A minibinder for the ribonuclease P protein of Rippkaea orientalis

The target, the protein component of ribonuclease P: MGLPKLNRLKSPREFQAVYQRGQRYQSDRLVLRVLWITDKTSNPAPTQFGIAISQKVSKKAVVRNRLKRQIKGAIRVLLPFIAPGAKIVISVRGNVSECQYEHFLRELKKLLIKAKIIYGHTREYFL

The starting design, a 65-residue minibinder: DEEERIERMYDIMAEIYDEGYEVEPDGNNIFVIVDSLEKARLVYDRFGDESTEEVRIIIVLEEEQ

Structure prediction before any mutation:
């Protein structure tokens, strides 16, 4: 299960732009880079995500793909609350060998609130 | 497929950026721009094995004259 097509970064050029100009936020296991699209029309595009997992995290593709699926799952749960108009890259850092989906969801939510991608509602309202 | 290739490009680009190098994507190519032969050797030693036909890593040496 991947992200909806409208919520995916479309190209390596867009990924480059987020890496070069995006604001960085980090937690124990995640790094979030956020680039707001400054050409604000009346209809900003849906926020788009890219995920990058280094071979330093695991040389096994099966492990990296599982981690990507877990992060995509966390994004999907949060999509109804995500503001439009940004391009976001999510990277993994630190020791993730024992991370579960719930750890990624918690950390991702915290970072998205800090970056003002999610307007600050309490946890009771969306899980 | 094309989505898997693009996601692999993201993985590689992020890793190269995290090592402190400049990256320029173009098509299936990831150009890594360095300003010395020493950096070129370091990039080759670190990332050379990650280069494939579908995602090519190309080292570009740009020395100032």
């Amino acid at each position: 299960m991947g992200l909806p097509k409208l919520n995916r970064l479309k190209s390596p050029r867009e990924f480059q732009a987020v890496y070069q100009r995006g604001q960085r936020y980090q937690s124990d296991r995640l790094v979030l880079r956020v680039l707001w699209i400054t050409d604000k029309t009346s209809n900003p595009a849906p926020t788009q995500f890219g995920i990058a997992i280094s071979q330093k995290v695991s040389k096994k593709a099966v492990v990296r793909n599982r981690l990507k699926r877990q992060i995509k799952g966390a994004i999907r749960v949060l999509l109804p609350f995500i503001a439009p108009g940004a391009k976001i890259v999510i990277s993994v850092r630190g020791n993730v060998s024992e991370c579960q989906y719930e750890h990624f969801l918690r950390e991702l939510k915290k970072l998205l609130i800090k970056a003002k991608i999610i307007y600050g509602h309490t946890r009771e309202y969306f899980l | 497929d094309e989505e898997e290739r693009i996601e692999r490009m993201y993985d590689i680009m992020a890793e190269i950026y995290d090592e402190g190098y400049e990256v320029e994507p173009d098509g299936n190519n990831i150009f890594v721009i360095v300003d010395s032969l020493e950096k070129a050797r370091l990039v080759y030693d670190r990332f050379g094995d990650e280069s494939t036909e579908e995602v090519r890593i190309i080292i570009v040496l740009e020395e100032e004259q």

The site is rich in basic residues. On the target, Pro12, Phe15 and Tyr19 form a nonpolar helical surface beside the strand carrying Ala52, with Arg8, Arg13, Lys56, Lys68 and Lys72 around it. The binder meets this with its first helix and the strand that follows. All structures and binding changes here are computed, not measured. Each candidate is built on and compared with the reference, the best design so far.

Candidate 1. The predicted outcome of glutamate 19 to aspartate, glutamate 22 to glutamine and aspartate 26 to asparagine is an essentially unchanged complex. In the first helix, the shorter Asp19 still forms a salt bridge with target Lys56. Loop residue 22 makes no lasting contact and strand residue 26 only grazes target Arg13, so their charges appear dispensable. The starting design remains the reference.

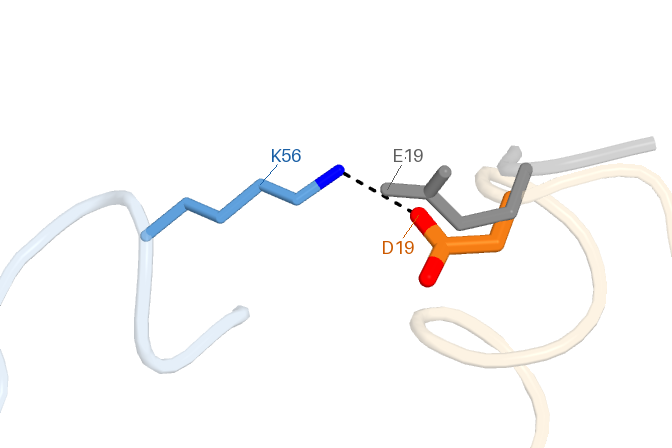
Glutamate 19 to aspartate beside target Lys56, with the old side chain gray, the new one orange and target residues blue. Dashes in these pictures mark polar contacts in a single prediction; only those that persist from model to model count as bonds in the text.

Candidate 2. With the reference as baseline, aspartate 11 to lysine, glutamate 15 to alanine and glutamate 24 to aspartate sharply lower predicted affinity. No reliable pose emerges, so only the old contacts can guide us. Helical Asp11 pairs with target Lys68 and hydrogen-bonds to the Ile53 backbone, Glu15 rests on target Ser54, and strand residue Glu24 engages target Arg13 and Gln16. A lysine facing Lys68 plausibly brings repulsion, though no substitution is tested alone.

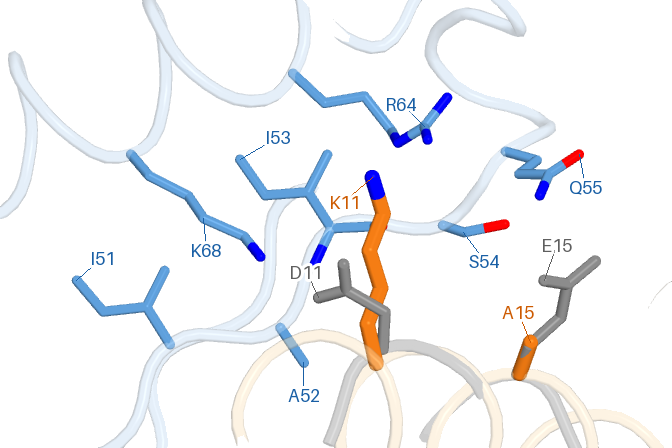
Aspartate 11 to lysine and glutamate 15 to alanine, laid onto the earlier pose near target Ile53, Ser54 and Lys68.

Candidate 3. Predicted affinity after tyrosine 10 to phenylalanine, alanine 14 to glycine and glutamate 19 to aspartate stands about level with the reference. Phe10 loses hydrogen bonds to the backbone of target Leu9 and Ser11, and contact with Pro12, but still lies against Leu9, Ser11, Phe15 and Gly50. Gly14 largely gives up alanine's packing on target Phe15 and Tyr19. Binder Asp11 stops packing against Ile53, while Asp19 keeps its salt bridge. The ring at 10 seems to matter more than its hydroxyl.

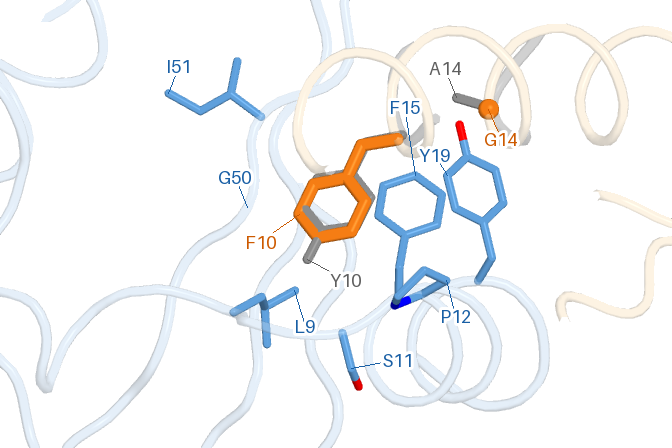
Tyrosine 10 to phenylalanine and alanine 14 to glycine, with target Leu9, Ser11, Phe15 and Tyr19.

Candidate 4. Changing alanine 14 to leucine, tyrosine 17 to methionine and glutamate 50 to glutamine is predicted to help binding. Leu14 trades target Phe15 for Ala52 and Ser91 while keeping Tyr19. A helical turn away, Met17 also keeps target Tyr19 and exchanges Gln20 for Phe15. In the second helix, Gln50 hydrogen-bonds and packs with target Gln55, which glutamate hardly reached. Small contacts come and go elsewhere, including loss of the bond from binder Glu24 to Gln16. Fuller nonpolar packing and the new hydrogen bond may both contribute. This becomes the reference.

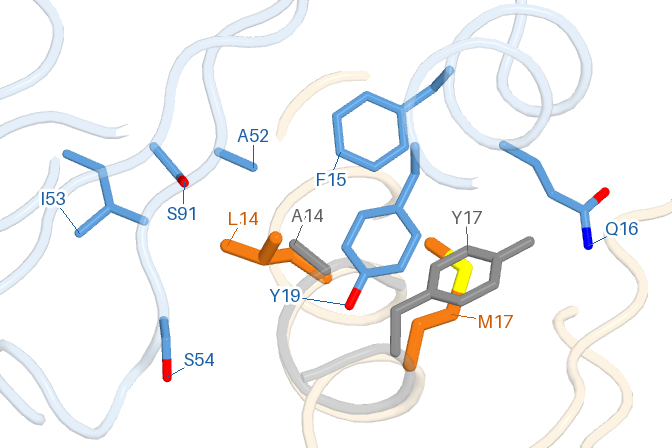
Alanine 14 to leucine and tyrosine 17 to methionine, with target Phe15, Tyr19, Ala52 and Ser91.

Candidate 5. Methionine 9 to tryptophan, tyrosine 10 to threonine and glutamate 15 to glutamine are predicted to be strongly unfavorable, and leave no dependable pose. In the reference, Met9 covers target Pro12, Tyr10 spans target Ser11, Pro12, Phe15 and Gly50, and Glu15 bonds to the target's Gln55 backbone. Threonine probably cannot replace the ring's surface, and tryptophan may crowd Pro12.

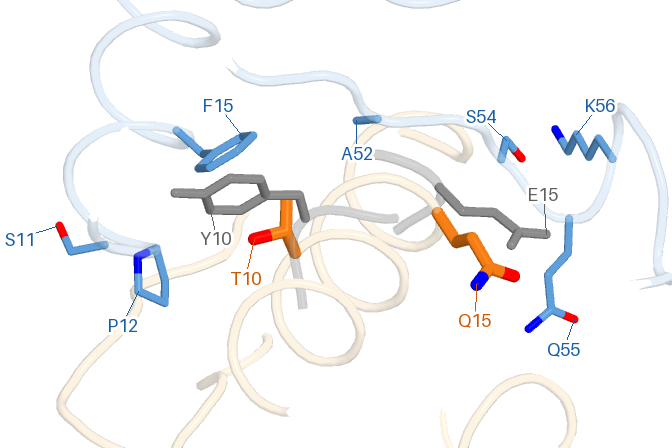
Tyrosine 10 to threonine and glutamate 15 to glutamine, with target Pro12, Phe15 and Gln55.

Candidate 6. Consider aspartate 11 to tyrosine, glutamate 15 to glutamine and glutamate 19 to threonine: predicted affinity falls far below the reference. The binder cannot be placed with confidence. These acids run along one helix, meeting target Lys68, the Ile53 and Gln55 backbone, and Lys56. Removing them together likely costs much of the attraction to this basic surface.

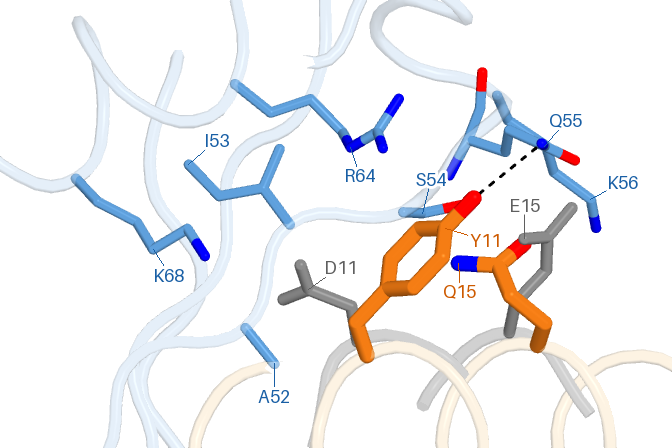
Aspartate 11 to tyrosine and glutamate 15 to glutamine, with target Ile53, Gln55 and Lys68.

Candidate 7. The computed outcome of glutamate 7 to tryptophan, methionine 9 to tyrosine and glutamate 24 to proline is a severely destabilized complex. Its geometry is uncertain. The salt bridges from helical Glu7 to target Lys72 and from Glu24 to target Arg13 can no longer form, and a bulky ring replaces the methionine on target Pro12. Proline could also distort the binder's strand.

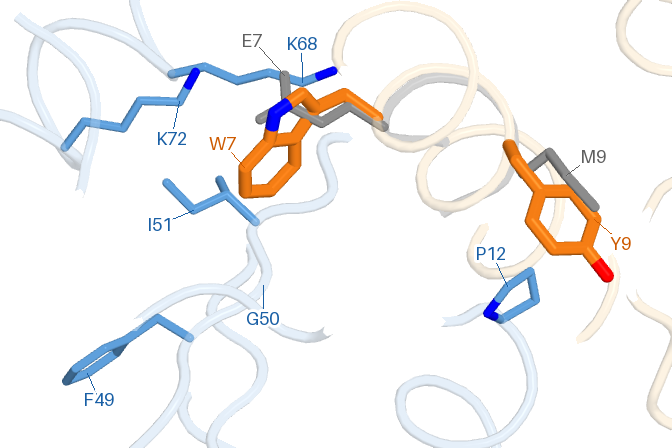
Glutamate 7 to tryptophan and methionine 9 to tyrosine, with target Pro12, Lys68 and Lys72.

Candidate 8. Against the reference, glutamate 24 to glutamine, aspartate 26 to glutamate and arginine 46 to tryptophan keep predicted affinity near baseline. Gln24 loses the salt bridge to target Arg13 and just brushes Gln16, but the longer Glu26 takes over that bridge, which may compensate. In the second helix, Trp46 removes a positive charge near target Lys56 without making a steady contact. The reference stays.

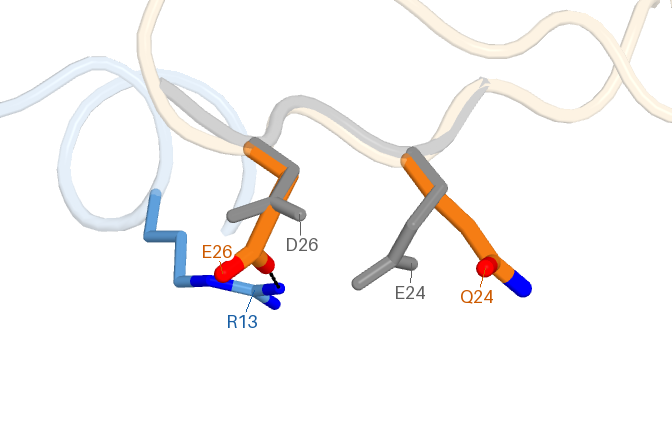
Glutamate 24 to glutamine and aspartate 26 to glutamate beside target Arg13.

Candidate 9. Predicted affinity after glutamate 7 to arginine, glutamate 19 to glutamine and glutamate 24 to lysine stands far below the reference. There is no trustworthy pose. The original acids pair with target Lys72, Lys56 and Arg13, respectively. Neutralizing one and reversing the others presumably replaces attraction with repulsion.

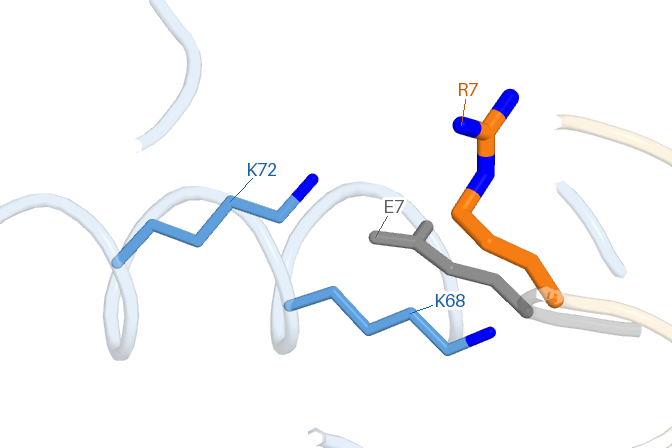
Glutamate 7 to arginine near target Lys68 and Lys72.

Candidate 10. Changing tyrosine 10 to tryptophan, leucine 14 to phenylalanine and glutamate 24 to methionine is predicted to hurt binding badly. The binder finds no convincing placement. Tyr10 and Leu14 already sit against the target, around Phe15 and Ala52 respectively, so larger rings may not fit. Met24 also forfeits the bridge to target Arg13, with no new acid to take over.

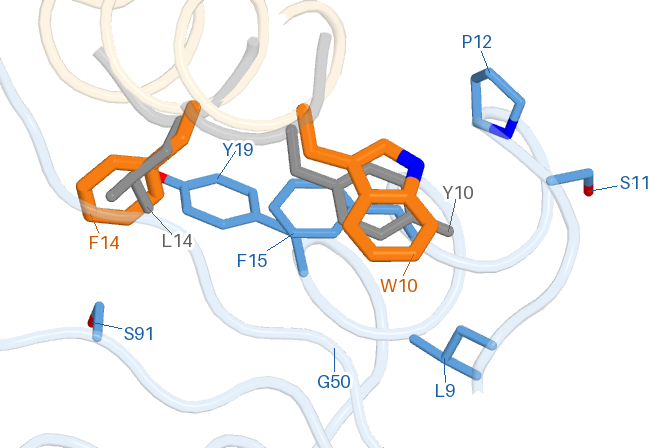
Tyrosine 10 to tryptophan and leucine 14 to phenylalanine, with target Pro12, Phe15, Tyr19 and Ser91.

Candidate 11. Glutamate 19 to aspartate, proline 25 to aspartate and glutamine 50 to tyrosine are computed to be very unfavorable, with the pose unresolved. Asp19 was tolerated earlier, so suspicion falls on the others. Strand residue Pro25 nestles against target Pro12 and Arg13 and makes a backbone hydrogen bond to Arg13, and aspartate would lack its rigid, nonpolar ring. Tyr50 may not reproduce glutamine's fit with target Gln55.

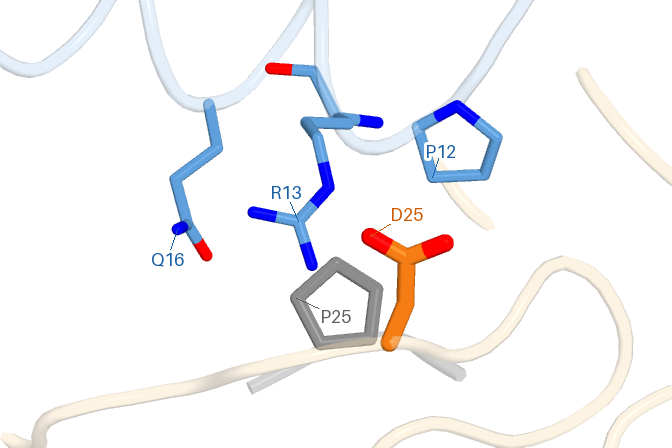
Proline 25 to aspartate, with target Pro12, Arg13 and Gln16.

Candidate 12. Consider tyrosine 10 to phenylalanine, glutamate 22 to lysine and glutamate 53 to aspartate: predicted affinity is neither clearly raised nor lowered. Phe10 again drops the hydrogen bonds to the target backbone, but preserves the packing and adds target Leu9. Loop positions 22 and 53 remain off the interface, which probably explains why a charge reversal is tolerated here. The reference is unchanged.

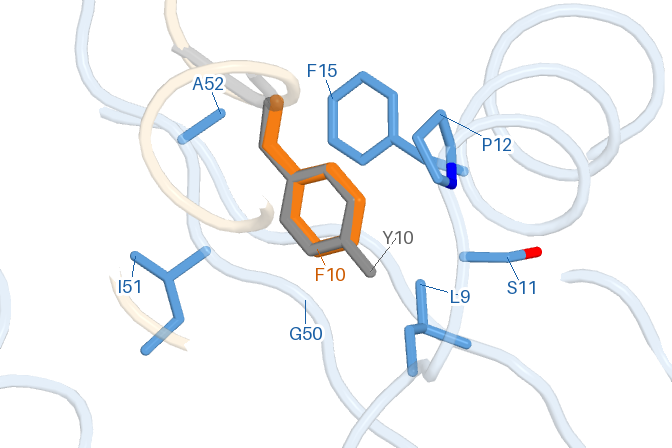
Tyrosine 10 to phenylalanine, with target Leu9, Ser11, Pro12 and Phe15.

Candidate 13. The predicted outcome of valine 23 to isoleucine, glutamate 24 to aspartate and glutamate 38 to aspartate is a more stable complex. On the strand, Ile23 keeps the backbone hydrogen bond to target Gln16, and Asp24 keeps the bridge to Arg13. Residue 38, in the second helix, stays clear of the target. These contacts do not explain the gain, but a subtle repositioning might: binder Asp11 adds a bridge to target Arg64, and Pro25 regains packing on Gln16. Asp24 now looks an unlikely culprit in candidate 2. This is the new reference.

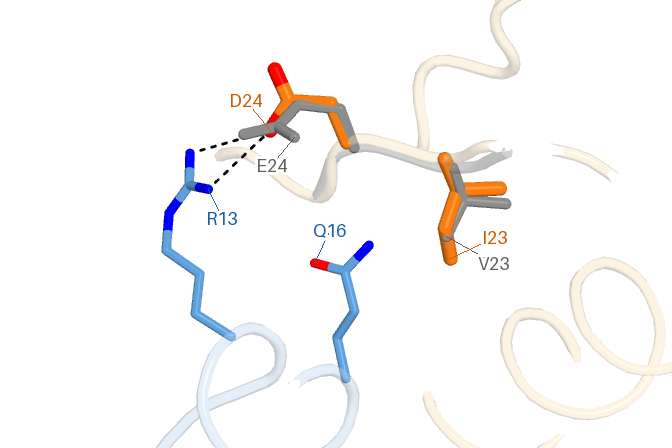
Glutamate 24 to aspartate and valine 23 to isoleucine, with target Arg13 and Gln16.

Candidate 14. Taking the reference as baseline, aspartate 11 to tyrosine, aspartate 18 to glutamate and proline 25 to serine greatly lower predicted affinity. No pose is reliable. Tyrosine cannot replace the bridges from Asp11 to target Arg64 and Lys68. The longer Glu18 may disturb the helix's hydrogen bonds to target Tyr19, and Ser25 offers less surface to target Pro12, Arg13 and Gln16. Any of these could contribute.

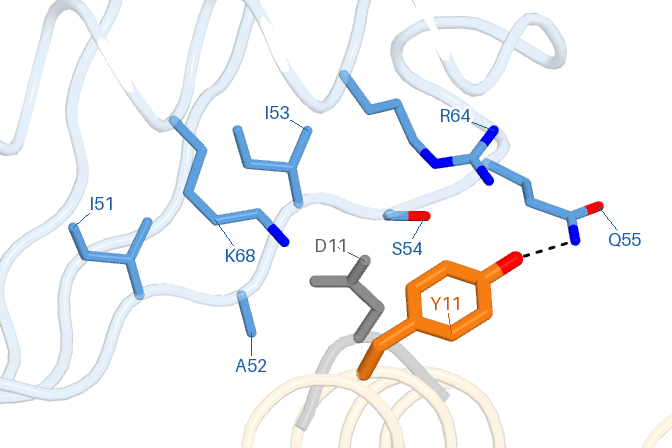
Aspartate 11 to tyrosine, with target Ile53, Arg64 and Lys68.

Candidate 15. Predicted affinity after glutamate 7 to glutamine, aspartate 18 to glycine and isoleucine 23 to valine stands below the reference. Gln7 loses the bridge to target Lys72 and only skims Ile51 and Lys68. Gly18 loses its hydrogen bonds to target Tyr19, while Val23 keeps the backbone bond to Gln16. Binder Asp11 also releases target Arg64, and Tyr10 loses its bond to Ser11. New contacts from binder Leu14 and Glu15 to target Ser54 apparently do not make up the difference.

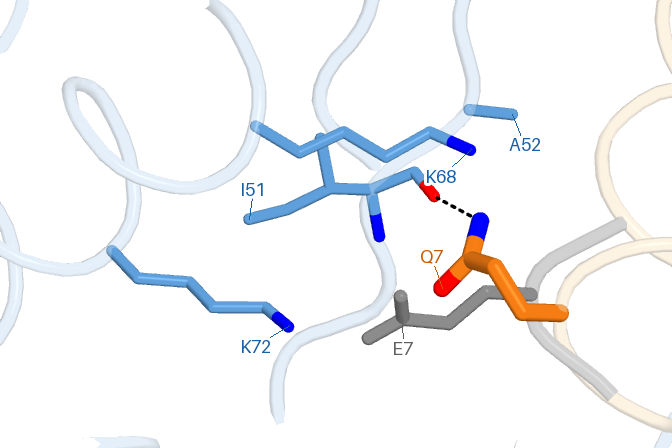
Glutamate 7 to glutamine, with target Ile51, Lys68 and Lys72.

Candidate 16. Changing arginine 8 to leucine, aspartate 35 to proline and arginine 56 to proline is predicted to help binding. In the first helix, binder Arg8 has no steady contact, whereas Leu8 lightly touches target Arg64 and Lys68. Both prolines lie in loops off the interface, and binder Leu14 gains packing on target Ser54. So little new contact hardly explains the result. Removing positive charge near a basic surface, or stiffening the loops, may contribute. This becomes the reference.

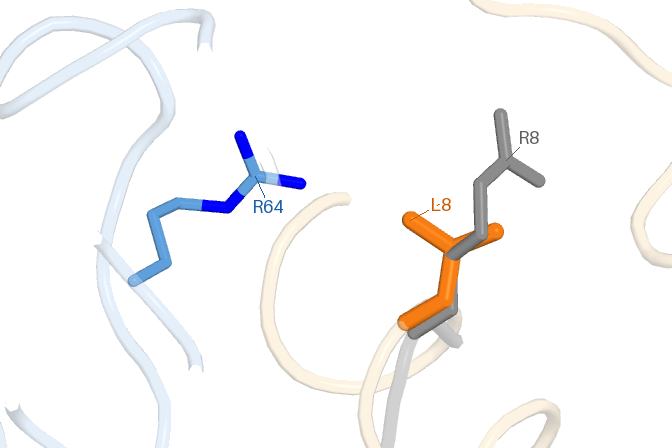
Arginine 8 to leucine near target Arg64.

The best design is candidate 16, which carries the substitutions of candidates 4, 13 and 16. It has a confidently modelled interface and is predicted to bind far better than the start.

Its sequence is: DEEERIELMYDIMLEIMDEGYEIDPDGNNIFVIVPSLDKARLVYDRFGDQSTEEVPIIIVLEEEQ

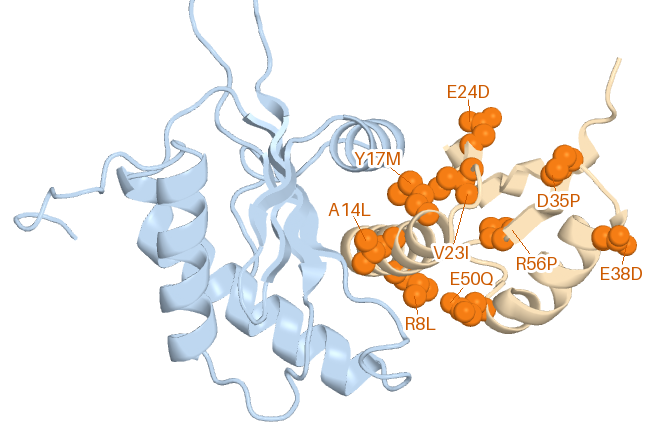
The final complex, with the target pale blue, the binder pale orange and side chains that differ from the start as orange spheres.

The predictions favor a nonpolar helical face bordered by acids, although substitutions came in groups and individual roles remain inferences. Over target Pro12, Phe15, Tyr19 and Ala52, the binder does best with tyrosine or phenylalanine at 10, leucine at 14 and methionines at 9 and 17, alongside the unvaried Met13. Around these, they favor binder Glu7 facing target Lys72, Asp11 facing Arg64 and Lys68, either acid at 19 facing Lys56, and an acid at 24, or possibly 26, facing Arg13. The preferred design also uses Asp18 to bond with target Tyr19, Glu15 and Gln50 to hold Gln55, and Pro25 to cover Pro12 and Arg13. The predictions argue against positive charge at binder positions 7, 11 and 24, removing several interface acids at once, bulkier rings at 9, 10 and 14, and losing the ring at 10 or the proline at 25.